User: The target is an RNA polymerase sigma-70 ECF-like HTH domain-containing protein from a Verrucomicrobiota bacterium, possibly just one domain of it.

Target sequence: MINYAVARHRLKRGGSDPLRLTLEFYDSRKIDVTALDQALQALETLDARQARIVELRFFAGLTVEETAELLEISPATVKRDWTVAKIWLRRELSAN

Starting nanobody: QVQLQESGGGLVQAGGSLRLSCAASGSTSGIRFMGWYRQAPGKEREFVAAIADNGFTLYADSVKGRFTISRDNAKNTVYLQMNSLKPEDTAVYYCAVLQNIGGIRKYWGQGTQVTVSS

Co-folded model of the target and the binder:
Amino acid sequence: MINYAVARHRLKRGGSDPLRLTLEFYDSRKIDVTALDQALQALETLDARQARIVELRFFAGLTVEETAELLEISPATVKRDWTVAKIWLRRELSAN
Amino acid sequence: QVQLQESGGGLVQAGGSLRLSCAASGSTSGIRFMGWYRQAPGKEREFVAAIADNGFTLYADSVKGRFTISRDNAKNTVYLQMNSLKPEDTAVYYCAVLQNIGGIRKYWGQGTQVTVSS
């Protein structure tokens, strides 16, 4: 509650709304759009499934279960791949 | 850029039906996902239904069995057939497109009001 009162994280309190997915370590206002695009293109080259999960979870706002259904993999695999992709993106965006 | 034009909203009694359409124009290559989101007053925008570039259709649990999404590829148009409408379906419905052509972009239509009276 307190963080939303300062108006820089108000949307974090959207609860379980799948359309409000945000990388916890990166406020969308802080991410260079060009750097994110380049990092996601690099991720797609390294692991197309992880890149697709980022598209679906972050940009399309799908739940873990919805993403799993579309990709025909388990929800557990989606969660694991999402965690790995988030760590990779954090490192990639920090290195630039 | 992609431009989206929704139509088909309106006022309907509970139990009734509406059909929404969304036509995409402009630079439409690289579309990965076309679909519908909705936002009720005082609530956050939520996913409703979509069709992906591989043809797979996906629905939010709250609309499964009542809503059907389809696409006319020749017209770059997606349709949402909404049956058995409930007052809880009242919202502004937005068409959205997720495009990836050397970068990921999301585009929104202007929205169309759907009002379901009890």
């Amino acid at each position: 509650m307190i963080n939303y009162a300062v108006a820089r994280h108000r949307l974090k309190r959207g609860g379980s709304d799948p359309l409000r997915l945000t990388l916890e370590f990166y406020d969308s206002r802080k991410i260079d759009v060009t750097a994110l695009d380049q990092a996601l293109q690099a991720l797609e080259t390294l692991d197309a499934r992880q890149a697709r999960i980022v598209e679906l979870r972050f940009f399309a706002g799908l739940t873990v279960e919805e993403t799993a259904e579309l990709l025909e993999i388990s929800p557990a695999t989606v969660k694991r791949d999402w965690t790995v992709a988030k760590i990779w993106l954090r490192r990639e965006l920090s290195a630039n | 850029q992609v431009q989206l034009q929704e139509s088909g909203g309106g006022l309907v009694q509970a139990g009734g039906s509406l059909r929404l359409s969304c036509a995409a124009s402009g630079s439409t290559s690289g579309i990965r996902f076309m679909g519908w989101y909705r936002q009720a007053p005082g609530k956050e925008r939520e996913f409703v239904a979509a069709i992906a570039d591989n043809g797979f259709t996906l629905y939010a649990d709250s609309v499964k069995g009542r809503f059907t999404i389809s696409r006319d590829n020749a017209k770059n148009t997606v349709y949402l057939q909404m049956n058995s409408l409930k007052p809880e379906d009242t919202a502004v419905y937005y068409c959205a497109v997720l495009q990836n052509i050397g970068g990921i972009r999301k585009y929104w239509g202007q929205g169309t009001q759907v009002t379901v009276s009890s």

Where do they meet?

Model: On a mostly helical surface of the target, where Phe59, Ala60, Leu62 and Leu70 offer nonpolar contacts among the charged Asp37, Glu44, Arg52, Glu55, Glu66 and Glu69. All three nanobody CDRs and some framework residues take part. Numbering runs sequentially along each chain, without an antibody scheme. All structures and binding effects here are computed, and none has been checked by experiment.

User: What does Phe56→Gly do in the nanobody's CDR2?

Model: Predicted binding is stronger. Phe56 lies against the target's Glu69 and Leu70, whereas glycine only grazes Leu70. The nanobody shifts: its Arg32 gains contact with target Arg52, its Leu98 with target Ala60, and its Phe33 trades target Leu62 for Leu70, though its Asn100 loses a hydrogen bond to target Glu55. Removing the ring may let the whole face settle better. This mutant becomes the parent, the design on which further substitutions are made.

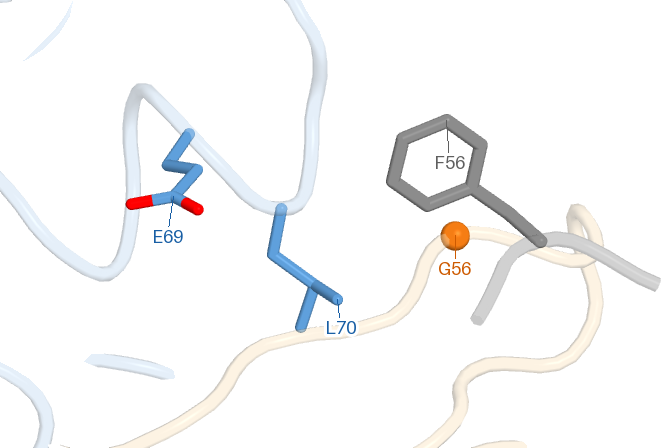
Phe56→Gly near target Glu69 and Leu70, with the old side chain in gray, the new in orange and target residues in blue. Only one of the repeated predictions is pictured each time, with dashes for its possible hydrogen bonds; a bond that most other predictions lack is treated as absent in the text.

User: And Lys106→Asn in CDR3?

Model: The modelled interaction gets much weaker. Lys106 donates a hydrogen bond to the backbone of target Phe59. Asparagine may be too short to do so, but the mutant has no reliable pose to confirm that.

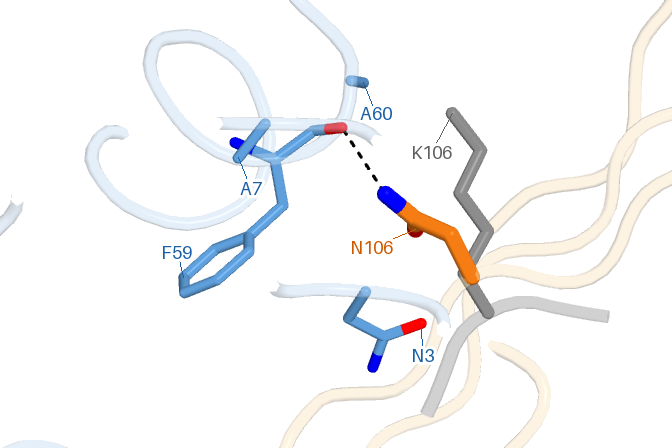
Lys106→Asn with target Asn3, Ala7, Phe59 and Ala60.

User: What about its neighbor, Arg105→Tyr?

Model: It ranks far lower, and its placement on the target is uncertain. Arg105 forms a salt bridge with target Asp37 in the starting design but has no consistent partner in this parent, so the contacts don't explain the drop.

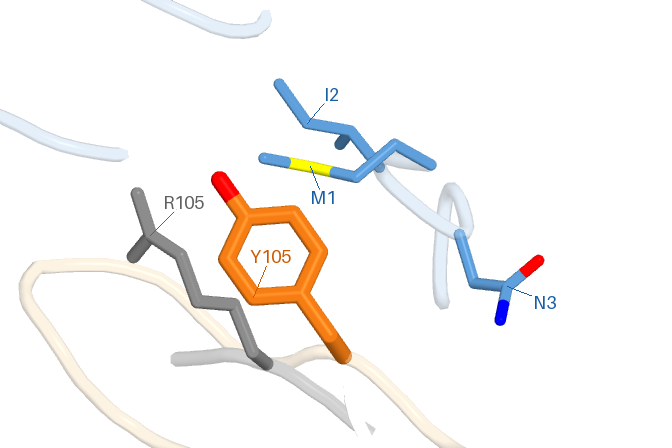
Arg105→Tyr beside target Met1, Ile2 and Asn3.

User: How do Arg105→Phe and Lys106→Met fare together?

Model: The pair is predicted to weaken binding. In a shifted pose, Phe105 meets target Asn3 and Met106 meets target His9, while the hydrogen bond to the target's Phe59 backbone disappears. Nanobody Asn100 gains hydrogen bonds to target Glu44 and Glu55, evidently without making up the difference. Losing two positive charges near an acidic surface may matter, though the substitutions' effects can't be separated.

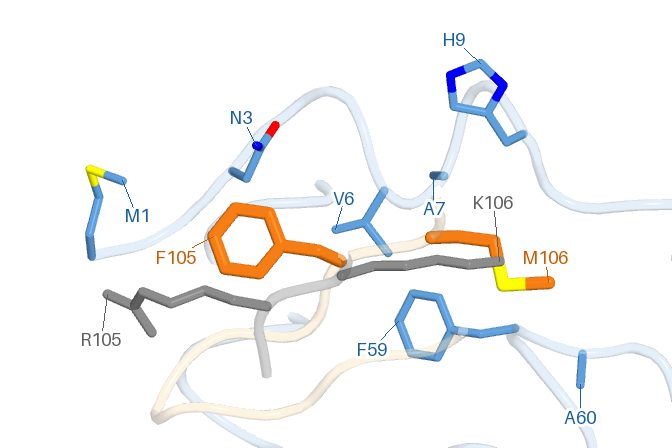
Arg105→Phe and Lys106→Met with target Asn3, His9, Phe59 and nearby residues.

User: What happens with Leu58→Arg in CDR2?

Model: It is expected to reduce affinity sharply. Leu58 rests against the target's Leu62, Glu66 and Glu69. Arginine might seem suited to those glutamates, yet no dependable pose emerges. Perhaps it is too long for the space, or its charge sits poorly beside Leu62.

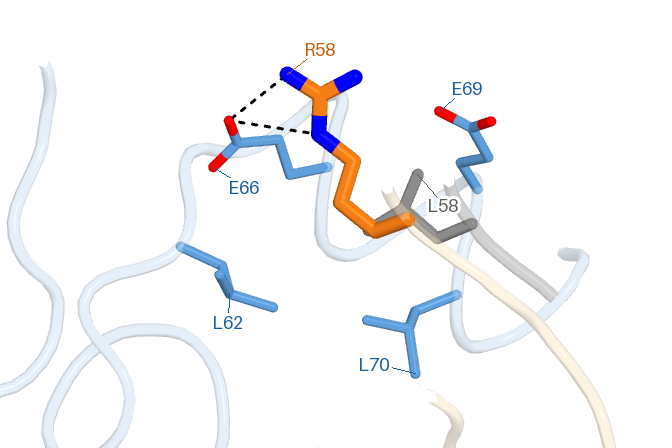
Leu58→Arg among target Leu62, Glu66, Glu69 and Leu70.

User: And Gly56→Ile?

Model: Predicted binding is about the same. Isoleucine reaches the target's Leu70 and Glu72, where glycine just brushes Leu70, and nanobody Phe33, Phe47 and Leu58 also add contacts. The extra packing brings no clear benefit, so the parent keeps glycine.

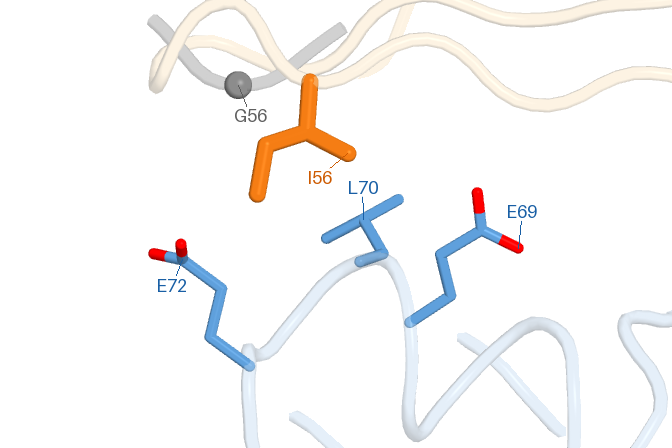
Gly56→Ile beside target Glu69, Leu70 and Glu72.

User: What does Asp53→Glu do in the same loop?

Model: The mutant ranks far lower. Asp53 makes a salt bridge with target Arg52, and with glutamate there is no trustworthy pose. Since the charge is unchanged, the likely problem is geometry: one more methylene could misplace the carboxylate.

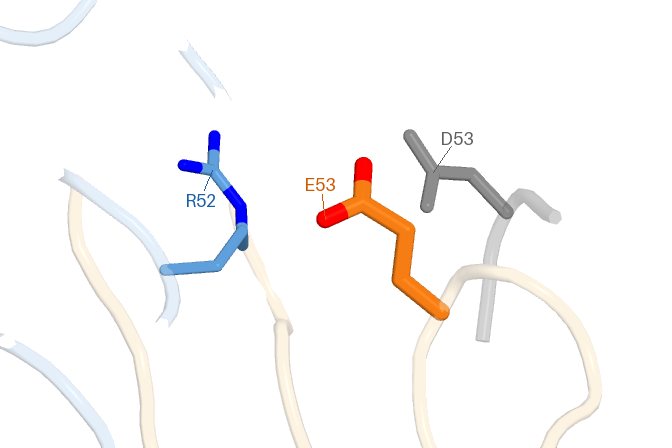
Asp53→Glu beside target Arg52.

User: How about Arg105→Gln?

Model: Predicted binding is much weaker, with no well-defined pose. Again, Arg105 has no stable contact to lose in this parent. That both a polar amide and an aromatic ring fare badly suggests its positive charge contributes.

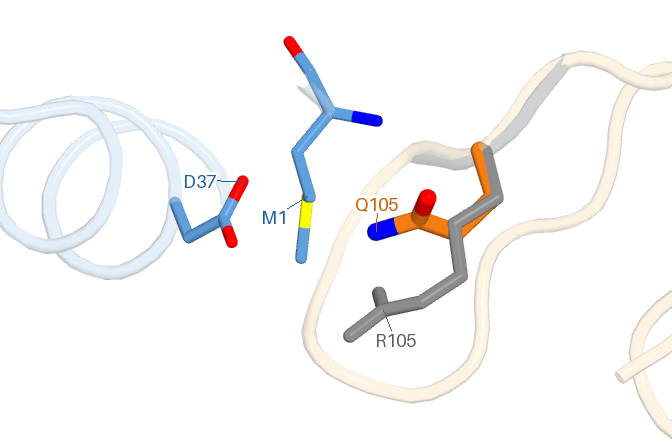
Arg105→Gln overlaid on the parent's pose, with target Met1 and Asp37.

User: And Leu98→Phe with Arg105→Leu?

Model: Together they are predicted to weaken binding greatly. Leu98, in CDR3, nestles against target Glu55, Phe59 and Ala60, and the mutant can't be placed with confidence. A ring might crowd that spot, but replacing Arg105 could account for the result by itself.

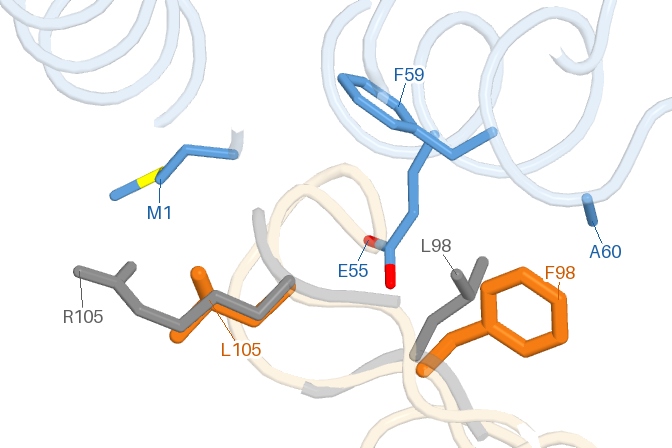
Leu98→Phe and Arg105→Leu overlaid on the parent's pose, with target Met1, Glu55, Phe59 and Ala60.

User: What about Ala52→Val in the nanobody's CDR2?

Model: The modelled interaction gets stronger. Both alanine and valine contact target Leu70, but the pose shifts and nanobody Phe33 loses its contact with that leucine. Valine's two methyl groups may fit the nonpolar surface more snugly. The new parent carries Val52 and Gly56.

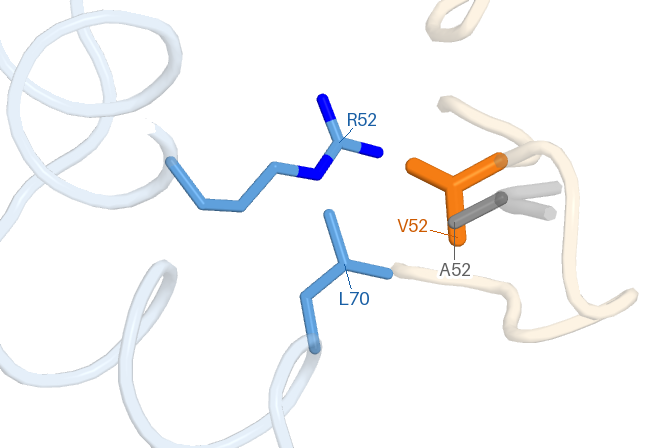
Nanobody Ala52→Val with target Arg52 and Leu70.

User: What does Arg105→Tyr do in this parent?

Model: It ranks lower. Here Arg105 does form a salt bridge with target Asp37, which tyrosine hardly reaches. The nanobody moves, gaining contacts from its Ile101 to target Gln41 and Glu44 but losing the hydrogen bond from its Gly102 backbone to Gln41. The result fits a preference for positive charge at this position.

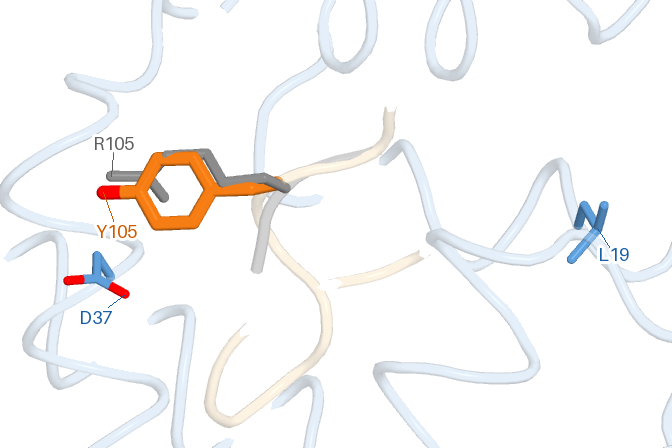
Arg105→Tyr with target Leu19 and Asp37.

User: And Leu98→Arg with Ile104→Thr?

Model: These are expected to reduce affinity substantially, and the pose becomes unreliable. Both original CDR3 residues lie against target Glu55 and Phe59. A charged group and a smaller polar one probably cover that aromatic ring poorly, although either substitution could be responsible.

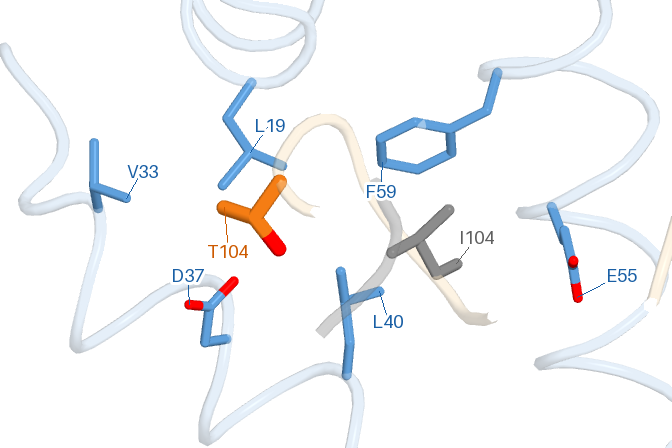
Ile104→Thr overlaid on the parent's pose, with target Leu40, Glu55, Phe59 and nearby residues.

User: How does Ile104→Tyr fare on its own?

Model: Predicted binding is weaker. Tyrosine keeps isoleucine's contacts with target Glu55 and Phe59, reaches Leu40 and hydrogen bonds to Glu44. However, nanobody Arg105 loses its salt bridge with target Asp37. Accommodating the ring may cost the loop more than the new contacts return.

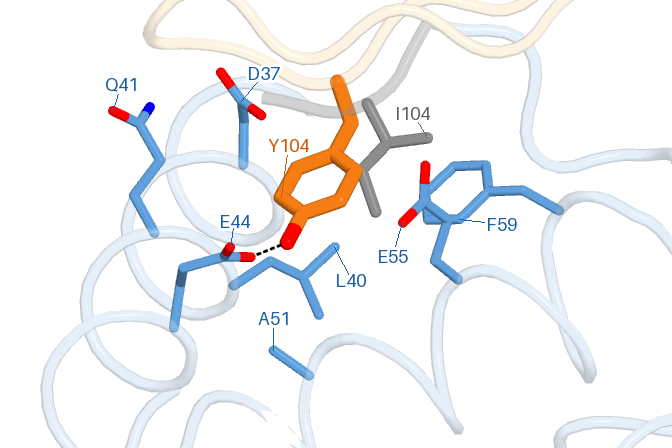
Ile104→Tyr among target Asp37, Leu40, Glu44, Glu55, Phe59 and nearby residues.

User: What about Thr57→Ile with Leu58→Ser in CDR2?

Model: The pair is predicted to strengthen binding. Ile57, like threonine, makes only glancing contact with the target. Ser58 gives up target Leu62, stays against Glu66 and Leu70, and hydrogen bonds to Glu69. As the pose shifts, nanobody Phe33 and Ala50 come to rest on target Leu70. A smaller residue at 58 may allow a closer fit, but neither substitution is tested alone. Both pass into the new parent.

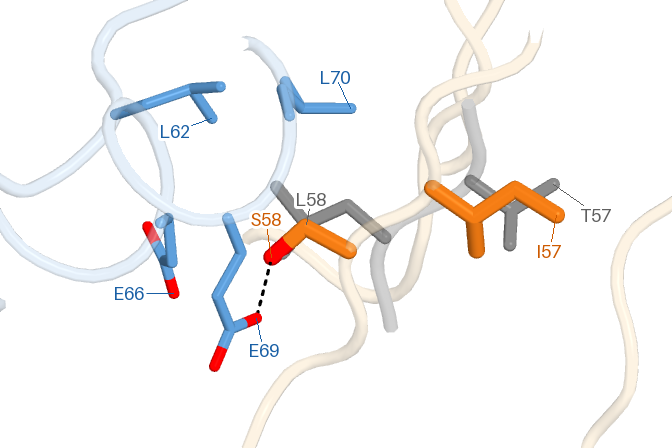
Thr57→Ile and Leu58→Ser with target Leu62, Glu66, Glu69 and Leu70.

User: And Gly56→Ser?

Model: It ranks about level with the parent. Where glycine skims target Leu70 and Glu72, serine contacts both and hydrogen bonds to Glu72. Nanobody Ala50 loses its contact with target Leu70, which may offset that gain. Glycine stays.

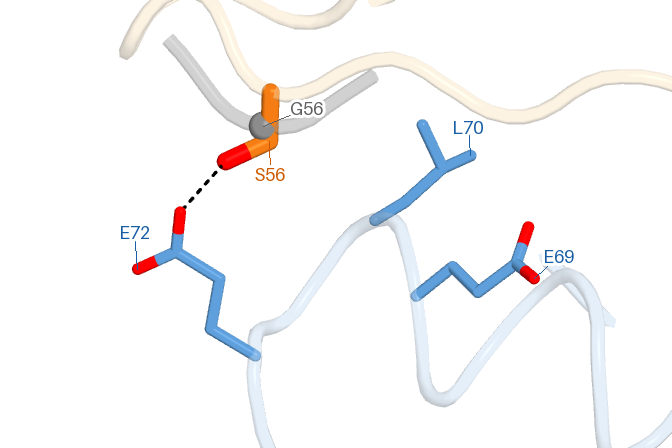
Gly56→Ser beside target Glu69, Leu70 and Glu72.

User: What does Gly103→Asn do in CDR3?

Model: The modelled interaction is essentially unchanged. Glycine sits at the fringe of target Asp37 and Gln41, and asparagine leans on Asp37. There seems to be room for it but little to gain, and it isn't carried forward.

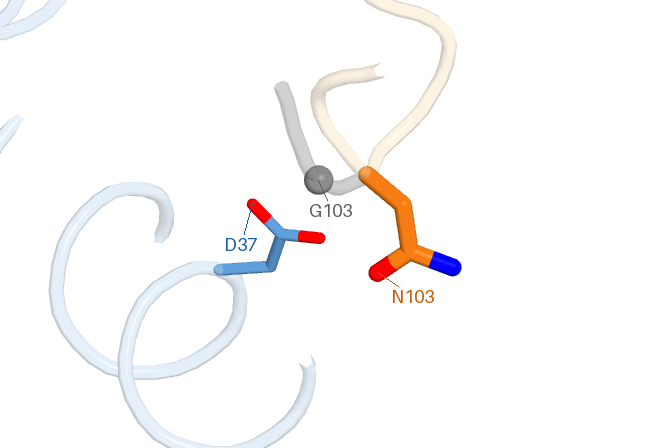
Gly103→Asn beside target Asp37.

User: And Ser58→Val?

Model: Predicted binding stays much the same. Valine contacts target Glu66, Glu69 and Leu70 but can't make serine's hydrogen bond. The pose shifts, with nanobody Phe33 swapping target Leu70 for Leu62. The hydrogen bond therefore looks dispensable, and compact size may matter more. The parent keeps serine.

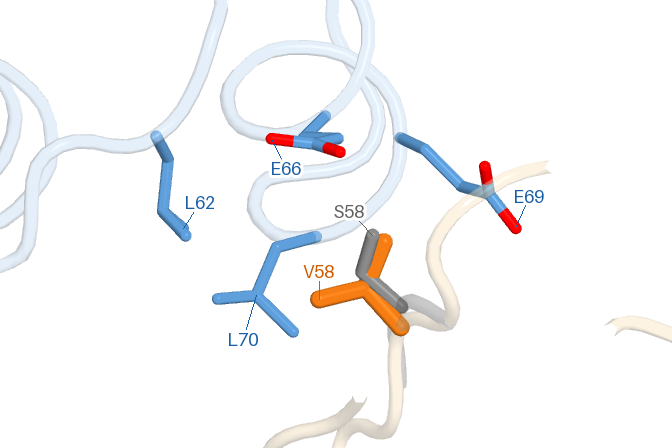
Ser58→Val among target Leu62, Glu66, Glu69 and Leu70.

User: Which design comes out best overall?

Model: The one with Ala52→Val, Phe56→Gly, Thr57→Ile and Leu58→Ser, all in CDR2. Its predicted binding is far stronger than the starting nanobody's, and its interface is modelled with confidence.

Final sequence: QVQLQESGGGLVQAGGSLRLSCAASGSTSGIRFMGWYRQAPGKEREFVAAIVDNGGISYADSVKGRFTISRDNAKNTVYLQMNSLKPEDTAVYYCAVLQNIGGIRKYWGQGTQVTVSS

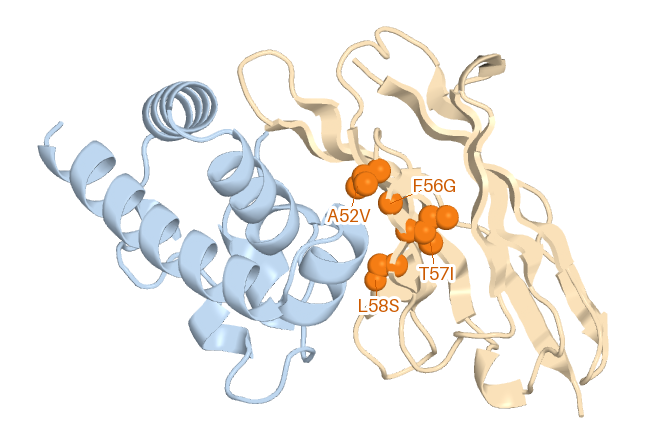
The final complex, with the target in pale blue, the nanobody in pale orange and side chains that differ from the start as orange spheres.

User: So what does this target want from a binder?

Model: The predictions favor close nonpolar packing on two patches. Nanobody Leu98 and Ile104 cover target Phe59 and Glu55, and medium aliphatic side chains appear to suit them. Nanobody Phe33, Ala50 and Val52 gather around target Leu70, with valine preferred to alanine at 52, while nanobody Phe47 covers target Leu62. Nearby, nanobody position 58 does well with serine or valine alongside Ile57, and position 56 accepts glycine, serine or isoleucine.

Around those patches, the models favor well-placed charges and hydrogen bonds. Nanobody Asp53 pairs with target Arg52, and Lys106 reaches the target's Phe59 backbone. Arg105 is worth keeping even though its salt bridge with target Asp37 comes and goes. The final model also has nanobody Arg32 pairing with target Glu44 and Glu55, Lys64 with target Glu69, and Tyr37 bonding to the target's Ala60 backbone, though no substitution tests these.

The predictions argue against phenylalanine at nanobody position 56, tyrosine at 104, arginine at 58, glutamate at 53, and giving up the positive charges at 105 and 106. An added contact is not enough on its own, since several mutants gain one and rank no higher.